Student: The target is carboxylesterase 2 from Chlorobiaceae: MPRNNTMQLTYLDRPSSSPATPAQLLILLHGYGSNERDLYQIGPYVSDRHRIISVRAPLVLEREMYAWFPLAFTPEGIRVDREEAARARVLLCDFLREITRTHLPEGGKPWLMGFSQGAVMSYLAALNEPGLVSGVIALSGQLPDNAEELNLQHDHFRKLPFLVMHGTYDDVLPVGNGTQAREWLSGNIEDITYHQYGMGHEIIPEQLDQIREWLARKS

The starting nanobody is: QVQLVESGGALVQPGGSLRLSCAASGFTSSISEMRWYRQAPGKEREWVAAIFYDDGEKTYEDSVKGRFTISRDDARNTVYLQMNSLKPEDTAVYYCAAKLGIFLRDPVGGGLGLHWGQGTQVTVSS

The predicted pose of the binder on its target:
Amino acid sequence: MPRNNTMQLTYLDRPSSSPATPAQLLILLHGYGSNERDLYQIGPYVSDRHRIISVRAPLVLEREMYAWFPLAFTPEGIRVDREEAARARVLLCDFLREITRTHLPEGGKPWLMGFSQGAVMSYLAALNEPGLVSGVIALSGQLPDNAEELNLQHDHFRKLPFLVMHGTYDDVLPVGNGTQAREWLSGNIEDITYHQYGMGHEIIPEQLDQIREWLARKS
Amino acid sequence: QVQLVESGGALVQPGGSLRLSCAASGFTSSISEMRWYRQAPGKEREWVAAIFYDDGEKTYEDSVKGRFTISRDDARNTVYLQMNSLKPEDTAVYYCAAKLGIFLRDPVGGGLGLHWGQGTQVTVSS
Repeated sequence: MPRNNTMQLTYLDRPSSSPATPAQLLILLHGYGSNERDLYQIGPYVSDRHRIISVRAPLVLEREMYAWFPLAFTPEGIRVDREEAARARVLLCDFLREITRTHLPEGGKPWLMGFSQGAVMSYLAALNEPGLVSGVIALSGQLPDNAEELNLQHDHFRKLPFLVMHGTYDDVLPVGNGTQAREWLSGNIEDITYHQYGMGHEIIPEQLDQIREWLARKS
Repeated sequence: QVQLVESGGALVQPGGSLRLSCAASGFTSSISEMRWYRQAPGKEREWVAAIFYDDGEKTYEDSVKGRFTISRDDARNTVYLQMNSLKPEDTAVYYCAAKLGIFLRDPVGGGLGLHWGQGTQVTVSS
């Protein structure tokens, strides 16, 4: 599978099958220990109109297993290193500027869809630089616990639409992470959509139809 | 649930060949890649080869390139490791491992780790 590596991050690129006018871009952000192939496959199921960019995270854990930032696995759960997450967010935001300049020269901003750690990255990008994105689809993720401190561009951030989805049986990031994100976002943005599913830490076909409909409405 | 069963391990002489099999059951559409690992006594488990289900791409650890070939047979739901020109340093328990795609329901959630088989012993000795 040919990869693009002329930018700071490696990615897969799939042109839209029914291009929008003006052009539209959907950025896919995989989870911890995954790679750019995993979410790439679902692109056609969620949009025919968006160009799909599936990004490889910068940290190499093992061959074909990548991460945005390291995780600490403790008896109390998974902990996030904020400094490493911030470094990853800077790289992602620089990439978003470059990919936007390349593929959206007439204006517009990309949509983000992240799973797990990729959802955390989507939150971080939107909180720190809401002007870089059109909206966020956060799948089985976690809102950063310092979201209030990061939301310095509140007037721009509040206008971003969010779709948040979570599994009720998720034993990696418990469903409380999804409901906490919903609760905070409901007080801080105008347009929040939230769904729960009888699933674990995963993506199921039912979600793809709902993501497609949501993107069609908001784009 | 995915179940992986390795077979084909044996005692062989240096320079010999073996073909390992990894039969997958439970479901095939959930697997995004299959890998072979090996673990020699007293050493850490190491990656050997991988095959990606989306495009059939194959990758190998440097010390086995040209000697080992990974392949798959979708009709039999099986992945193989053909090992030629075997050396004593290839002696190990060989494991297959599956990385699941995100399209299938998995109640345990396989996105953080690999699903492992039980292993098959390969011994290269004169």

Tutor: All structures and binding changes here come from computer predictions, not from laboratory measurements.

Student: Would the L104H/G109Y variant be a stronger or a weaker candidate for binding?

Tutor: Stronger, the predictions suggest, so it becomes the parent. In the binder's CDR3, G109 has no stable contact, whereas Y109 rests against target Y32, L71, F73, I78 and V172 and hydrogen-bonds to S116. Position 104 only grazes the target either way. Filling that largely hydrophobic pocket plausibly helps, though neither mutation is tested alone.

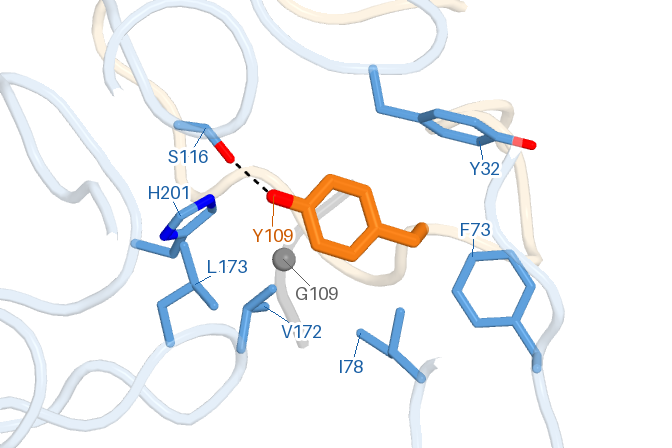
G109Y, with the old residue in gray, the new in orange, and target residues including Y32, F73 and S116 in blue. Only one of the repeated predictions is pictured each time, with dashes for its possible hydrogen bonds; some don't hold up in repeat predictions, and the text doesn't count them.

Student: Is E33Y/K99A/G101Y a weaker or stronger partner for the target?

Tutor: Weaker, as modelled, so the parent stays. In CDR1, position 33 trades a hydrogen bond to target N35 for contacts with E64. In CDR3, Y101 reaches target Q41, but alanine loses K99's hydrogen bonds to target G33 and S34. The new contacts may not repay the lost polar ones.

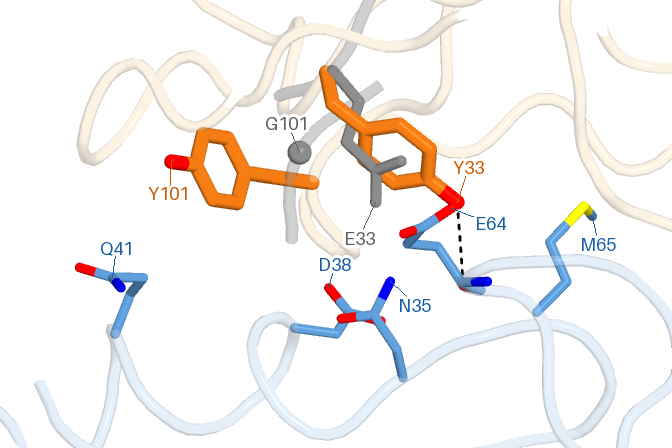
E33Y and G101Y, with target N35, Q41 and E64.

Student: Does E33S/F52Y make it bind better?

Tutor: No, predicted binding is far worse. The parent's F52, in CDR2, lies against target R37 and E64. Tyrosine adds a hydroxyl there, while serine may be too short to keep E33's bond to target N35. The variant cannot be placed reliably, so these are only possibilities.

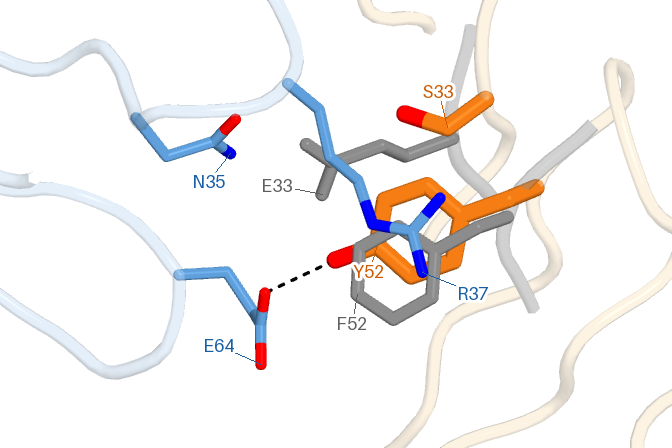
F52Y and E33S, with target N35, R37 and E64.

Student: Would F52I/F103V/R105K be a stronger or weaker candidate?

Tutor: Much weaker, by prediction, and its position on the target is uncertain. In the parent's CDR3, F103 covers target I204, P205 and L208, while R105 only brushes H201 and E202. Replacing both aromatic rings with smaller, branched side chains probably sacrifices packing.

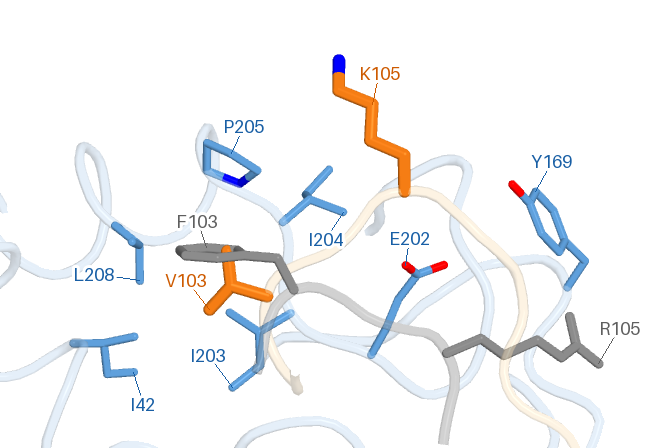
F103V and R105K, with target E202, I204, P205 and L208.

Student: Is I102K/G110V a weaker or stronger partner?

Tutor: Far weaker in the model, with no dependable placement. Binder I102 sits against target D38 and I42, and G110 skims target F73. Lysine might seem suited to D38, but it also brings charge to a partly hydrophobic site, and valine restricts a flexible stretch of CDR3. Either could hurt.

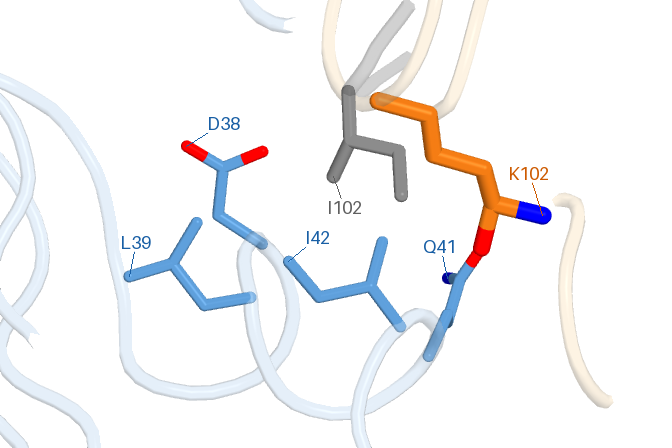
I102K, with target D38, L39 and I42.

Student: Does E33Q/F52E improve binding?

Tutor: No, expected binding falls sharply. Glutamine could in principle keep the bond to target N35, but glutamate removes the ring lying on target R37 and E64 and puts negative charge near the latter. Without a trustworthy structure, that repulsion remains an inference.

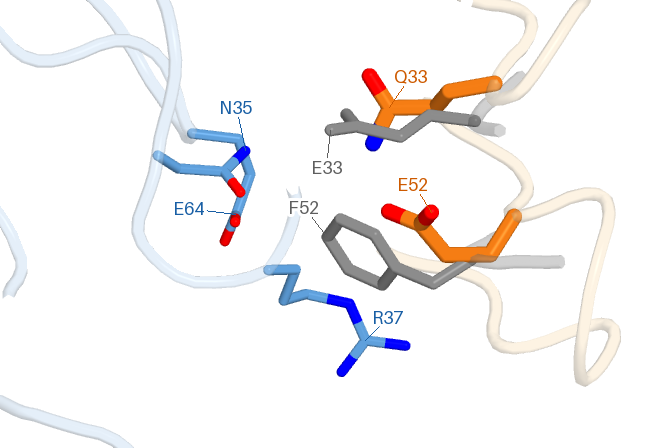
F52E and E33Q, with target N35, R37 and E64.

Student: Would D54W/D106M/P107I make a stronger or weaker candidate?

Tutor: A much weaker one, as computed, with no clear binding arrangement. The parent's D54, in CDR2, forms a salt bridge with target R37 that tryptophan cannot make. Binder D106 and P107 have little contact, although replacing them could reshape CDR3.

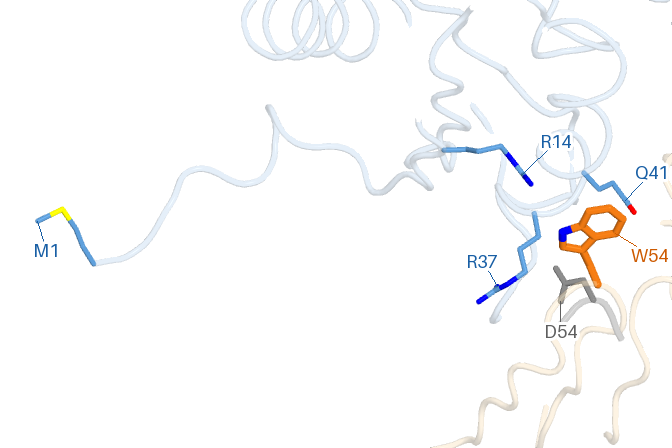
D54W, with target M1, R37 and Q41.

Student: Is K99Q/Y109M a weaker or stronger partner?

Tutor: Far weaker, the model indicates. Glutamine removes the charge from a residue that bonds to target G33 and S34. Methionine lacks both the ring that fills the pocket by target F73 and a hydroxyl to offer S116. Where the new side chains settle is unresolved.

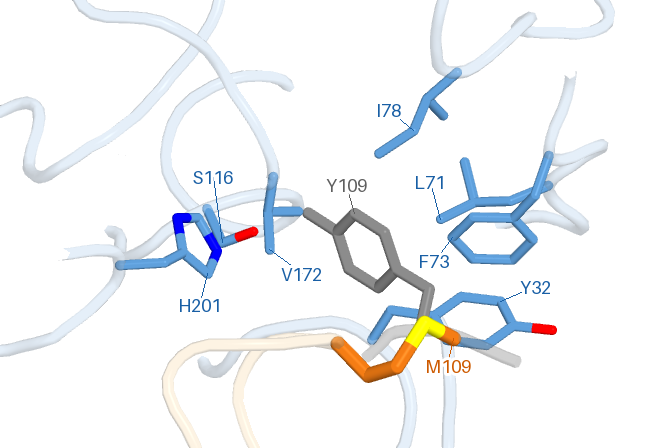
Y109M, with target Y32, F73, S116 and V172.

Student: Does E33D/I102T/H104F make it bind better?

Tutor: Yes, predicted binding goes up, and this becomes the parent. Where I102 leans on target D38 and I42, T102 hydrogen-bonds to D38, pairs backbones with I203 and fits against F115 and E202. A small side chain with a hydroxyl seems to suit this mixed site. Binder F104 gains packing against target P205, while D33 loses the bond to target N35 and binder R35 loses its links to target E62 and E64. The gain belongs to the three mutations together.

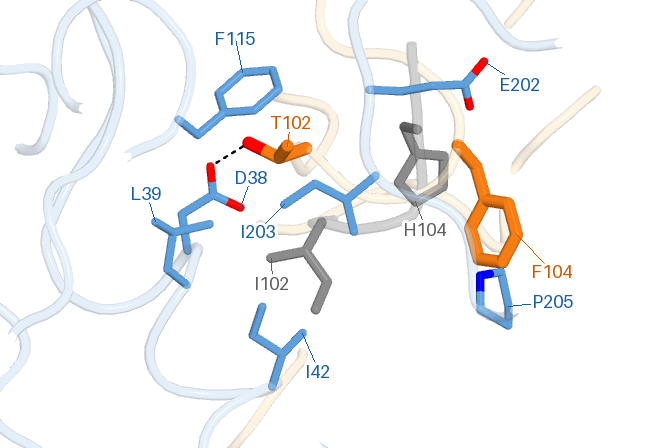
I102T and H104F, with target D38, F115, I203 and P205.

Student: Would F52M/Y109R/L112I be a stronger or weaker candidate?

Tutor: Weaker, according to the prediction. M52 still touches target R37 and E64, but R109 leaves the tyrosine's pocket for a salt bridge with target D171. CDR3 position 112 moves from target L61 and M65 to Y32, and CDR2 loses contacts with target M1 and R3. The new interactions apparently fail to compensate.

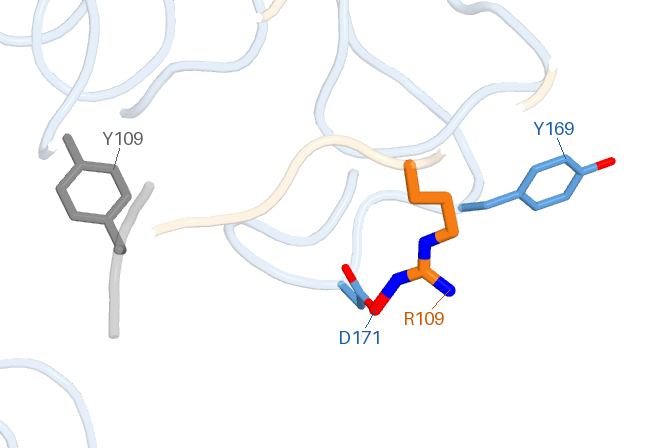
Y109R, with target Y169 and D171.

Student: Is D54Q/T102I a weaker or stronger partner?

Tutor: Much weaker, as modelled, and it cannot be positioned with confidence. Glutamine gives up the charge that pairs with target R37, and isoleucine lacks threonine's hydroxyl for target D38. Earlier parents tolerate I102, which casts suspicion on D54Q or on the combination.

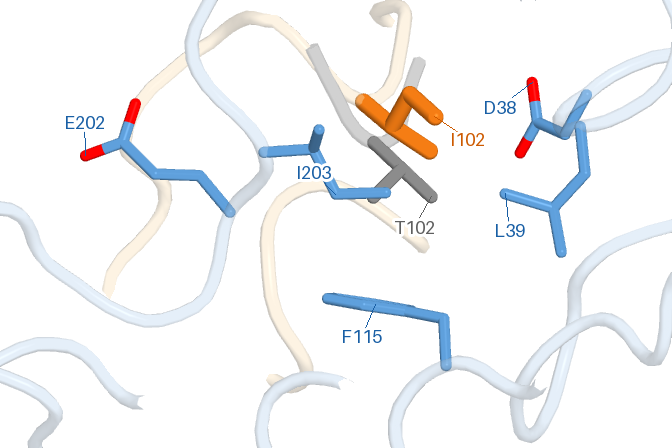
T102I, with target D38, F115 and I203.

Student: Does D54Q/V108F/Y109K improve binding?

Tutor: No, computed binding is far worse. Q54 only grazes target R37 and Q41, where aspartate makes a salt bridge and a hydrogen bond, and its CDR2 neighbours lose hold of target M1 and R3. K109 exchanges the pocket for contact with target D171, and position 108 still finds no lasting partner. This again suggests that the charge at 54 matters.

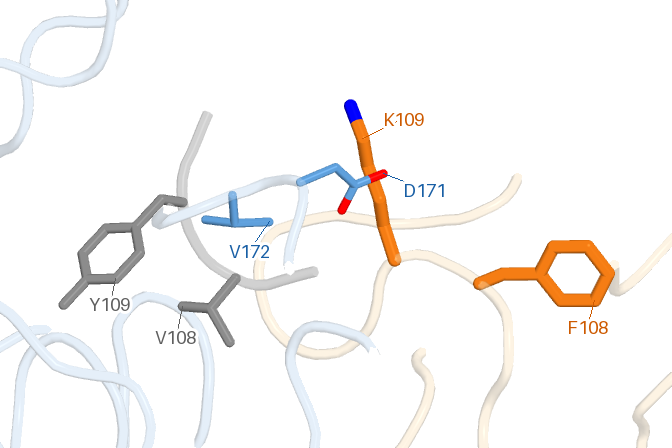
Y109K and V108F, with target D171 and V172.

Student: Would R35V/F52Y/F103V be a stronger or weaker candidate?

Tutor: Far weaker, by prediction, with no reliable structure. In the parent's CDR1, R35 bonds to the backbone of target R63 and lies against M65, while binder F103 covers target I42, I203 and L208. Valine is probably too short for either role. F52Y also appears in an earlier poor variant, so blame cannot be apportioned.

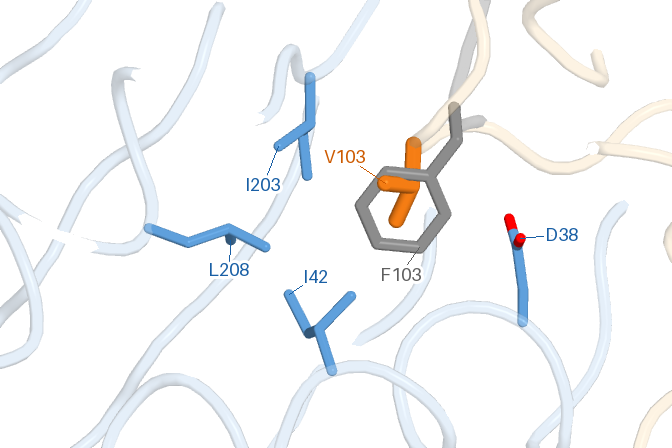
F103V, with target I42, I203 and L208.

Student: Is F104V/Y109G a weaker or stronger partner?

Tutor: Much stronger, the predictions say, and it becomes the parent. The binder shifts on the target. Position 109 gives up its pocket, and the restored glycine hydrogen-bonds through its backbone to target H201 and E202. V104 leaves target P205 to rest against E202 and pair backbones with I203, and binder P107 now meets target M199.

The smaller residues may let CDR3 lie closer along this target loop. G109 is also in the starting design, so its value seems to depend on neighbours such as T102 and V104.

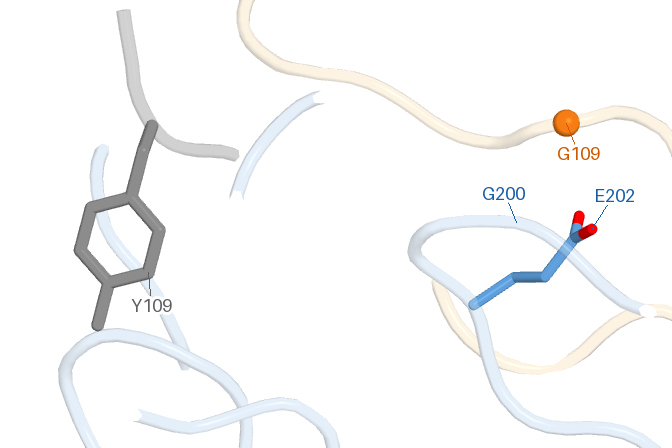
Y109G, with target G200 and E202.

Student: Does R35Q/F52R/G110R make it bind better?

Tutor: No, it is expected to bind far worse, and no credible placement emerges. The parent's G110 bonds through its backbone to target E202, where a bulky arginine may not fit. R52 would put positive charge beside target R37, and Q35 may fall short of target R63.

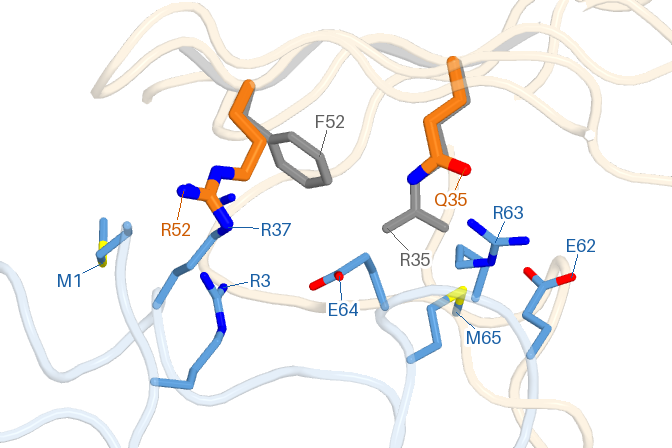
R35Q and F52R, with target R37, R63, E64 and M65.

Student: Which design ranks highest overall?

Tutor: The one from the F104V/Y109G trial. It differs from the start by E33D/I102T/L104V, has a confidently modelled interface and is predicted to bind far better: QVQLVESGGALVQPGGSLRLSCAASGFTSSISDMRWYRQAPGKEREWVAAIFYDDGEKTYEDSVKGRFTISRDDARNTVYLQMNSLKPEDTAVYYCAAKLGTFVRDPVGGGLGLHWGQGTQVTVSS

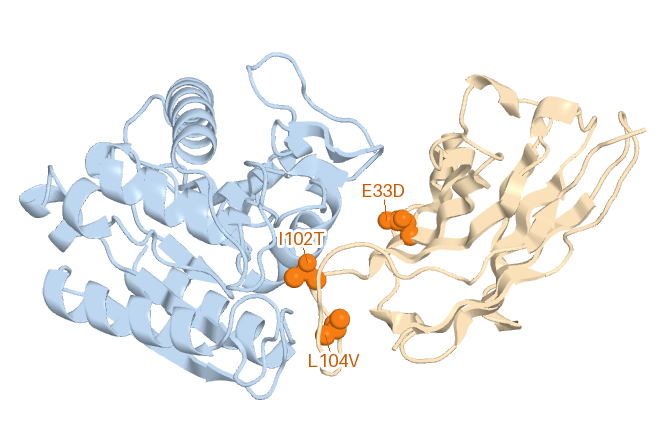
The whole final complex, with the target pale blue, the binder pale orange and the side chains that differ from the start as orange spheres.

Student: What does this target want from a binder?

Tutor: The predictions favor a CDR3 whose backbone hydrogen-bonds along target H201 to I203. That goes with a small polar T102 for target D38, an aromatic F103 for the hydrophobic patch around target I42 and L208, a compact V104, and glycines at 109 and 110.

In CDR2, they favor F52 against target R37 and E64, with acidic D54, D55 and E57 around that arginine. The binder's long, basic R35 and K99 supply hydrogen bonds to target R63 and S34, while framework aromatics Y37 and W47 meet target E62 and R63.

Variants that replace F52, remove the charge at 35, 54 or 99, shrink F103, enlarge G110 or put a positive charge at 102 or 109 all rank lower, though always alongside other mutations. Filling the pocket with Y109 is not required: the best predicted binder trades that packing for backbone hydrogen bonds.